# Mutating a minibinder against an Allofrancisella lysozyme inhibitor domain

The target is a C-type lysozyme inhibitor domain-containing protein from Allofrancisella.

Target sequence: MRKIKCLSIYFLLFIYACLECYSYALDVEKDAQSIFVDNKKEEIILTFYSLSDKSLSFIKLIYQGKEYTLPQVVSADGARFDDGRDIAIWLKGDRLYLDKNNQTFQRKEFFLDTSK

Starting binder: SEYRRRVAEALGEVIEAYFRFEAAAERSGSPSLREGREVLRALRNLYRVAKEPRMRRATIFFMRPLLYVLQ

Predicted complex (target, then binder):
């Protein structure tokens, strides 16, 4: 029994040390924040995040007073972010295309706001 | 595709749970065990769904709540 307890303690300490080393080497970086507007003066606020090793990119999106988290997904052109539920965006150049609630025929177009 | 959608949803849940864990820890000055368990639950679900190598690196980062809880 004591040997099993001692081995478990050393295993847990080893796992903790490995996790701490890897966690210290990686961090979430806030890369940029951009504001997009449409022709009706609605705003979308994007905050771009990535892990420090660039293995993951995602955004926080604020639209109509709600905050969404959208990981980057594969896209042939531009950058696409999707929460897998009810909101996705496609970024290309200074344009943002919003697709909400699986209603693709109601896609909205937004433009980068350089005044801010 | 359905696979990409499920992966995106699972990954988003992990990210959201992690941000909630960080926010709760900042508010109280100490890690929240409840929120840490939610991050780990979301990670378990992500592992069941995703097979991409980049998800493994994200998994390592999102295990950070274990370090706080074990302290």
């Amino acid at each position: 029994m004591r040997k099993i307890k001692c081995l478990s303690i050393y295993f847990l300490l080893f796992i903790y040390a490995c996790l701490e080393c890897y966690s210290y080497a990686l961090d979430v970086e806030k890369d940029a924040q951009s504001i997009f507007v449409d022709n009706k003066k609605e705003e979308i606020i994007l905050t771009f995040y990535s892990l420090s090793d660039k293995s993951l990119s995602f955004i926080k999106l604020i639209y109509q007073g709600k905050e969404y988290t959208l990981p980057q997904v594969v896209s042939a052109d531009g950058a696409r972010f999707d929460d897998g539920r009810d909101i996705a965006i496609w970024l290309k150049g200074d344009r943002l295309y919003l697709d909400k609630n699986n209603q693709t025929f109601q896609r909205k177009e937004f433009f980068l706001d350089t005044s801010k | 595709s359905e696979y990409r959608r499920r992966v995106a949803e699972a990954l988003g849940e992990v990210i959201e749970a992690y941000f909630r864990f960080e926010a709760a820890a900042e508010r109280s000055g100490s890690p929240s065990l409840r929120e840490g368990r939610e991050v780990l639950r979301a990670l378990r679900n992500l592992y069941r769904v995703a097979k991409e190598p980049r998800m493994r690196r994200a998994t390592i980062f999102f295990m950070r709540p274990l370090l706080y809880v074990l302290q």

Every structure and outcome here comes from comparing computer predictions, and none is measured.

1. Relative to the starting design, our first reference, L11M and I60A make a far poorer predicted binder. Binder Leu11, in helix 1, rests against target Leu56 and Pro71, while Ile60, in helix 3, meets target Tyr22. The mutant has no reliable docked position. Methionine is floppier than leucine and alanine much shorter than isoleucine, so either could loosen a hydrophobic contact.

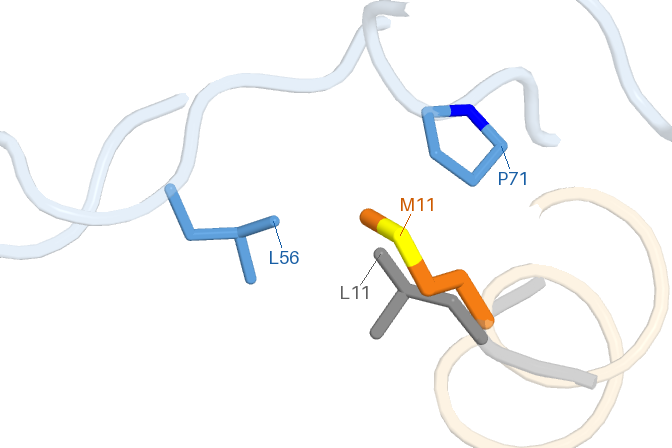
L11M on the reference pose near target Leu56 and Pro71, with the old side chain gray, the new one orange and target residues blue. Here and below, any dashes link polar atoms that lie close in one sampled model; the text goes by what most predictions agree on, which may be fewer bonds.

2. In the Y18F, R64E mutant, the modelled bond with the target is much weaker than in the reference. Binder Tyr18 has no consistent partner to begin with, but Arg64 lies against target Ser23. No convincing complex emerges. Reversing a charge at the interface seems more disruptive than removing a hydroxyl, though the pair cannot be separated.

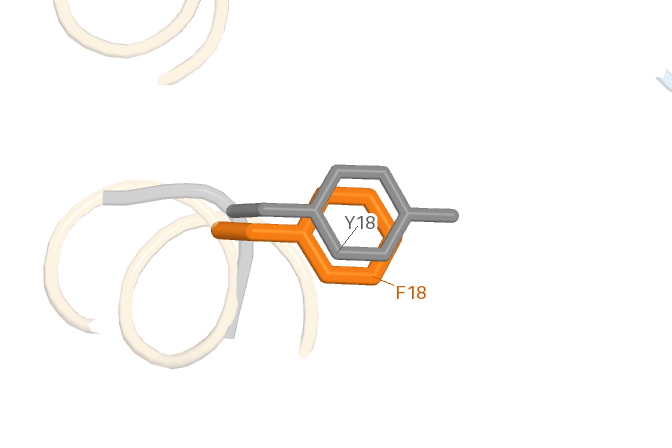
Y18F on the reference pose, with no target residue near enough to draw.

3. With R54F and A58L, predicted affinity is far lower than the reference's. Binder Arg54 hydrogen-bonds to the backbone of target Gln72, and Ala58 just grazes target Leu51 and Leu56. Phenylalanine's side chain cannot make that bond, and leucine may be too bulky for the gap. The mutant's placement is too uncertain to tell.

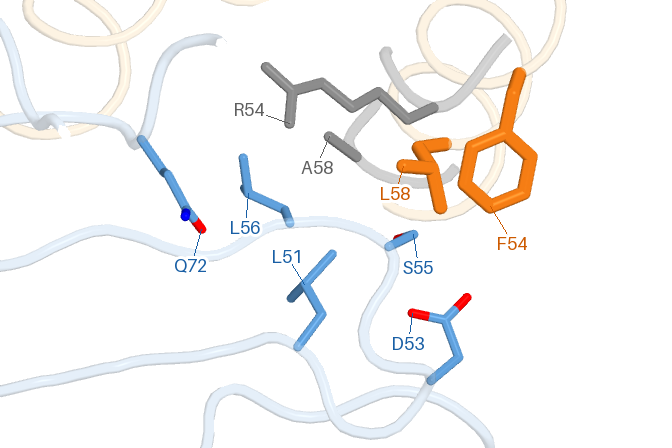
R54F and A58L on the reference pose, with target Leu51, Leu56 and Gln72.

4. Given R5Y and A58L, computed binding drops, and the binder docks differently. Binder Arg5 lies against target Gly84, whereas Tyr5 finds no lasting partner. Leu58 now sits on target Phe14, Ala17 and Cys18. Both mutants carrying this leucine lose the original arrangement, which hints that it fits poorly there.

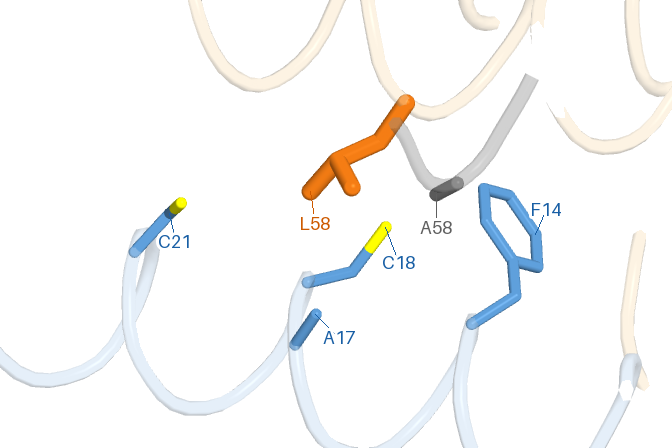
A58L with the old binder laid onto the new pose, near target Phe14, Ala17 and Cys18.

5. All told, the R4L, F19L mutant is predicted to bind more weakly than the reference. Binder Arg4 originally touches target Val74, and the Phe19 ring nestles against target Tyr49, Phe58 and Lys60. The binder moves to another pose, with Leu4 on target Tyr22 and Ala25 and Leu19 unengaged. Leucine may be a poor substitute for a ring among those aromatic neighbours.

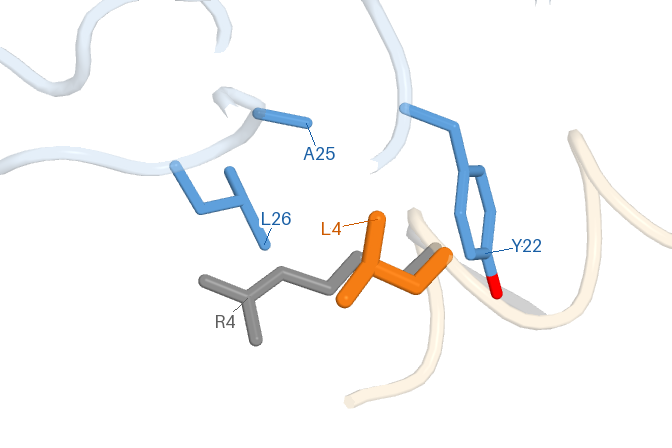
R4L with the old binder laid onto the new pose, near target Tyr22, Ala25 and Leu26.

6. Compared with the reference, E16Y and L66F make a much poorer binder in the model. Binder Glu16 contacts target Thr69, and Leu66 contacts target Leu19. Both become bulky rings, and the prediction no longer settles on a pose. Crowding at either site is a plausible cause.

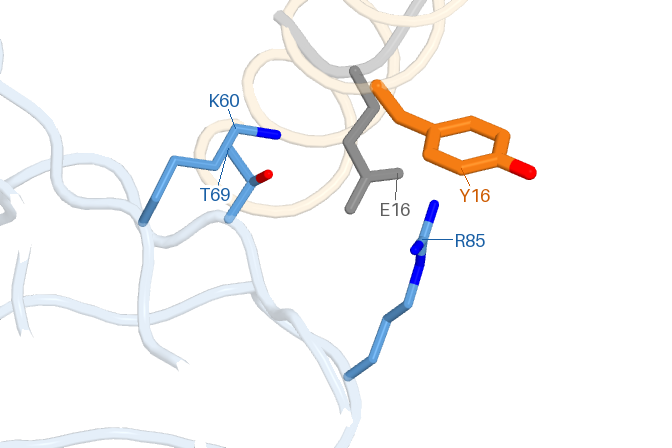
E16Y on the reference pose, with target Lys60, Thr69 and Arg85.

7. For E52D with R64E, the expected bond with the target is far weaker. Binder Glu52 is a loop residue with no regular target contact, while Arg64 adjoins target Ser23. Again there is no trustworthy complex. This second failure with Glu64 suggests that an acid is unwelcome here, perhaps because target Asp27 is nearby.

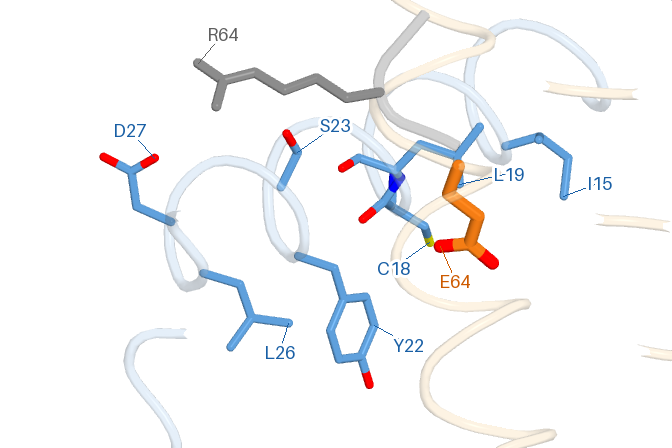
R64E on the reference pose, with target Tyr22, Ser23, Leu26 and Asp27.

8. The V14I, F61E mutant appears to have much lower affinity in the prediction. Binder Val14 stays off the target, but Phe61 covers target Leu26, Asp27, Val28 and Leu51. No dependable pose remains. Putting a negative charge on a mostly greasy patch, beside an aspartate, is the likelier problem.

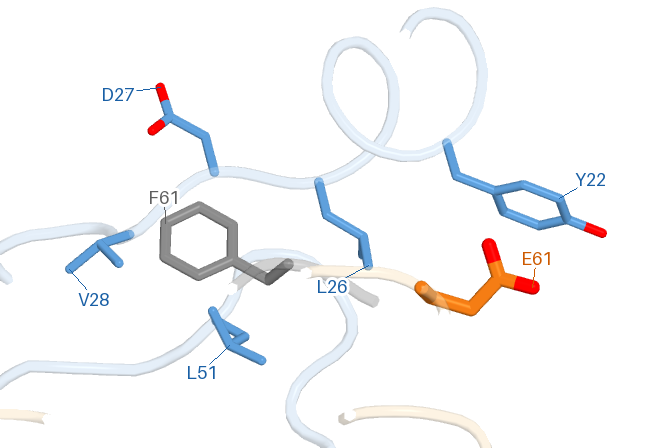
F61E on the reference pose, with target Leu26, Asp27, Val28 and Leu51.

9. Predicted binding rises with A25G and M55D, and this mutant becomes the reference. Neither position, in helices 1 and 3 respectively, holds a target contact before or after. Elsewhere, binder Arg64 gains a hydrogen bond to the backbone of target Leu26, while Glu9 loses its salt bridge with target Arg85. The effect looks indirect, and these contacts do not clearly explain the gain.

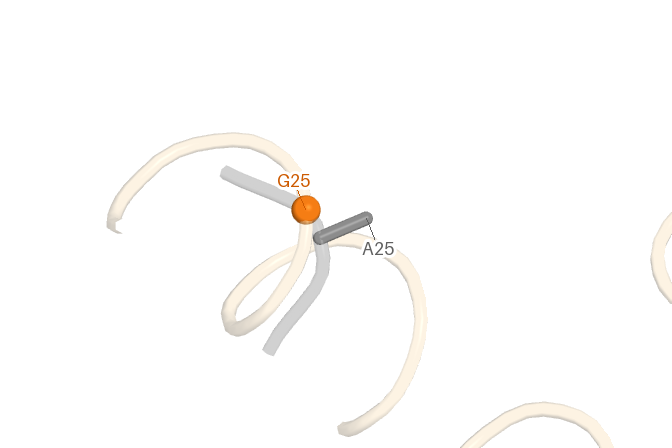
A25G, with no target residue within drawing range.

10. Overall, the V14I, E52D mutant is modelled to bind far more strongly, so both mutations join the reference. Neither residue engages the target in either form. However, binder Ile15 now also reaches target Leu56 and Pro71, and Glu9 regains its salt bridge with target Arg85 as Glu16 loses one. The slightly larger Ile14 might adjust how helix 1 sits, though Asp52 could also contribute. Both appeared in earlier losing mutants, which points suspicion at their partners there, F61E and R64E.

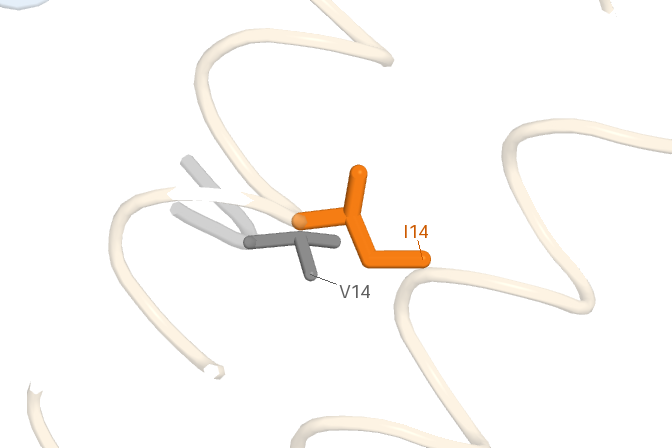
V14I, with no target residue close enough to show.

11. Against the new reference, E2K and R5E make a far poorer predicted binder. Position 2 stays clear of the target. Binder Arg5 by now hydrogen-bonds to the backbone of target Gly84, whereas Glu5 only brushes that residue. The pose shifts: binder Leu40 meets target Leu26, Asp27 and Val28, but Leu11 leaves target Leu56, and Ile15 leaves both Leu56 and Pro71. Losing the arginine may unseat helix 1, especially with target Asp82 and Asp83 close enough to disfavor an acid.

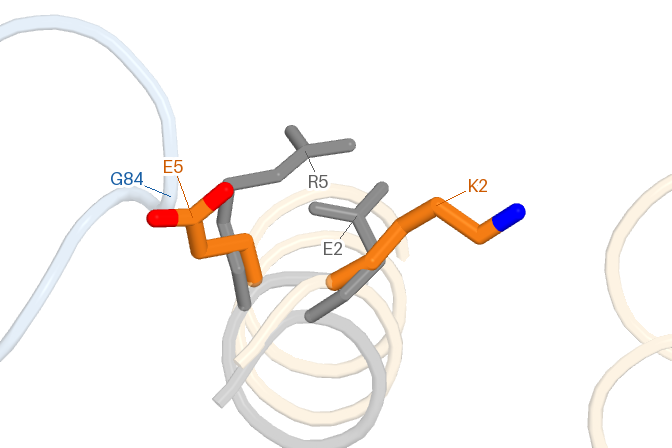
R5E and E2K, with target Gly84.

12. In the E9D, F61H mutant, the computed bond is much weaker than in the reference. Aspartate shortens binder Glu9, which forms the salt bridge with target Arg85. Histidine puts a smaller, polar ring where Phe61 covers the patch around target Val28 and Leu51. The model cannot place this mutant with confidence. Like F61E, it suggests that position 61 needs a hydrophobic side chain, although the shorter acid may hurt too.

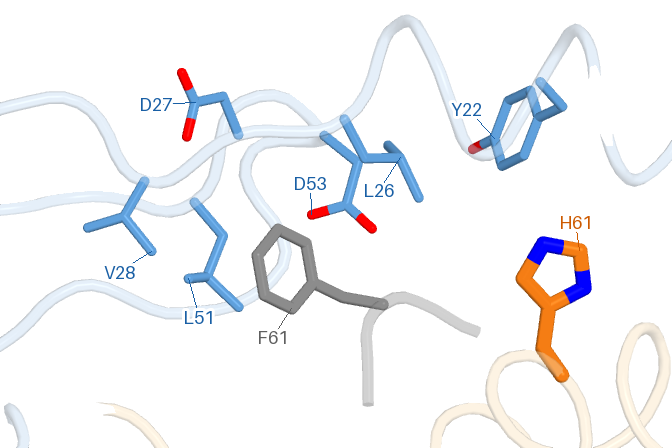
F61H on the reference pose, with target Leu26, Asp27, Val28 and Leu51.

13. With I14V and D55M, which restore two starting residues, expected affinity is far lower. Neither position contacts the target steadily, yet binder Glu9 loses its salt bridge with target Arg85, Ile15 parts from target Leu56, and Tyr18 from target Val28. At least one of Ile14 and Asp55 therefore seems to support the interface indirectly, but this pairing cannot say which.

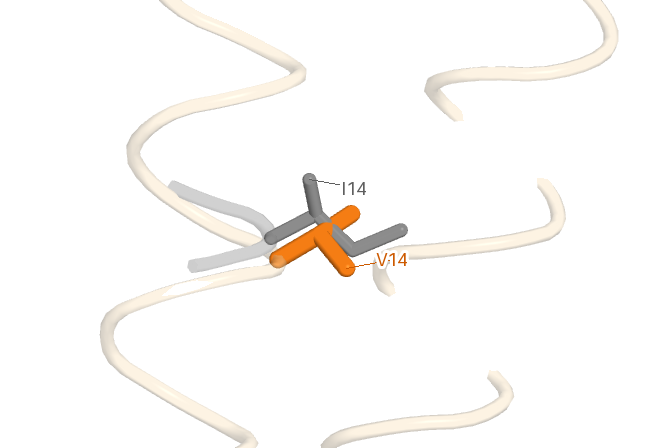
I14V, with no target residue near enough to appear.

14. Modelled binding falls with R5H and A8N. Binder His5 still touches target Gly84 but lacks arginine's hydrogen bond. Binder Ala8 skims target Pro71, Val73 and the stretch from Asp82 to Gly84, whereas Asn8 hydrogen-bonds to the backbones of Pro71 and Asp82. Meanwhile, binder Leu11 loses target Leu56 and Ile15 loses Pro71. The new polar bonds may come at the cost of close hydrophobic packing.

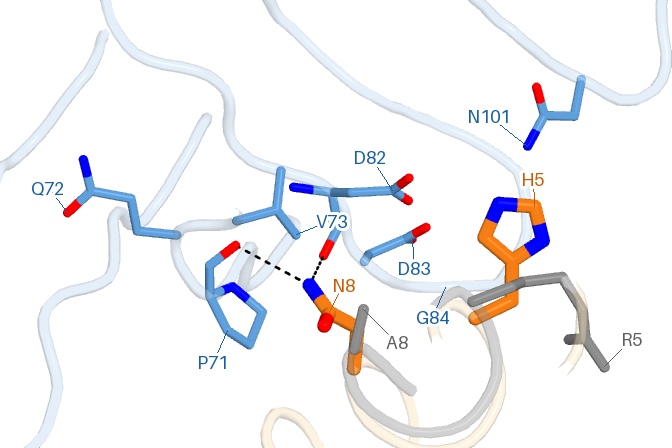
R5H and A8N, with target Pro71, Asp82, Asp83 and Gly84.

15. Taken together, A8N and Y18M are predicted to bind the target far more weakly. Asparagine again adds bulk where binder Ala8 approaches target Pro71, and methionine replaces the Tyr18 ring, which in this reference leans on target Val28. No credible pose results. Crowding at position 8 would fit both Asn8 mutants, and losing the ring could compound it.

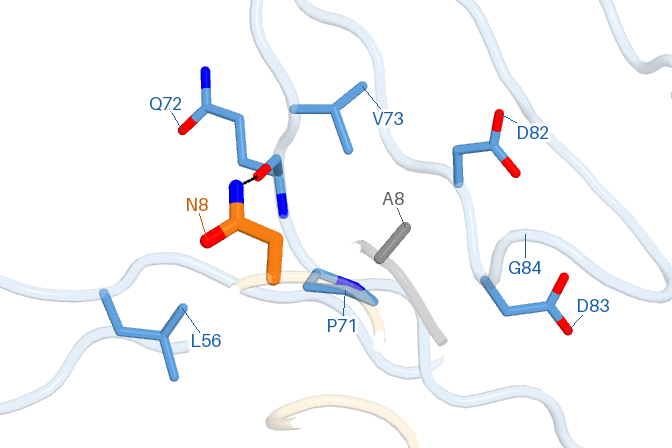
A8N on the reference pose, with target Pro71, Val73, Asp82 and Gly84.

16. Relative to the reference, F19L and L67E make a much poorer computed binder. Binder Phe19 again gives up the ring that meets target Tyr49, Phe58 and Lys60. Leu67, lightly touching target Tyr16, Glu20 and Ser23, becomes an acid that Glu20 could repel. The docking is left unresolved, and either mutation may be responsible.

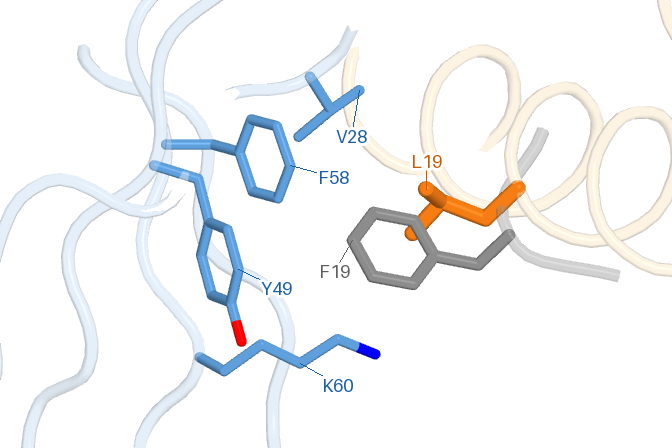
F19L on the reference pose, with target Val28, Tyr49, Phe58 and Lys60.

The best design is mutant 10, carrying V14I, A25G, E52D and M55D. It is predicted to bind far better than the start, with a confidently modelled interface.

Final binder: SEYRRRVAEALGEIIEAYFRFEAAGERSGSPSLREGREVLRALRNLYRVAKDPRDRRATIFFMRPLLYVLQ

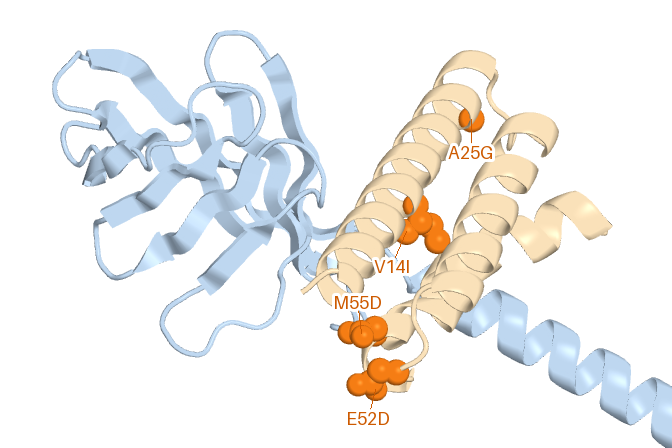
The final complex, with the target pale blue, the binder pale orange and side chains that differ from the start as orange spheres.

So what does this target want? Mutations always came in pairs, so single-position preferences are inferences. The predictions favor a hydrophobic centre in helix 1: binder Leu11 and Ile15 against target Leu56 and Pro71, Tyr18 on target Val28, and an aromatic Phe19 against target Tyr49, Phe58 and Lys60. From helix 3, they favor Ile60 on target Tyr22, Phe61 across target Leu26, Val28 and Leu51, and Phe62 on target Leu51 and Leu56.

Around that centre, the favored design uses long polar side chains. Binder Arg5 bonds to the backbone of target Gly84, and Arg64 to that of target Ser23 and Leu26. Binder Glu9 and Glu13 pair with target Arg85, and Glu16 hydrogen-bonds to target Thr69.

The predictions argue against acids at binder positions 5 and 64, polar residues at 61, leucine at 19, and extra bulk at 8 and 58. They favor leaving the contacting residues intact and keeping Ile14 and Asp55, since every gain here comes from positions with no steady contact of their own.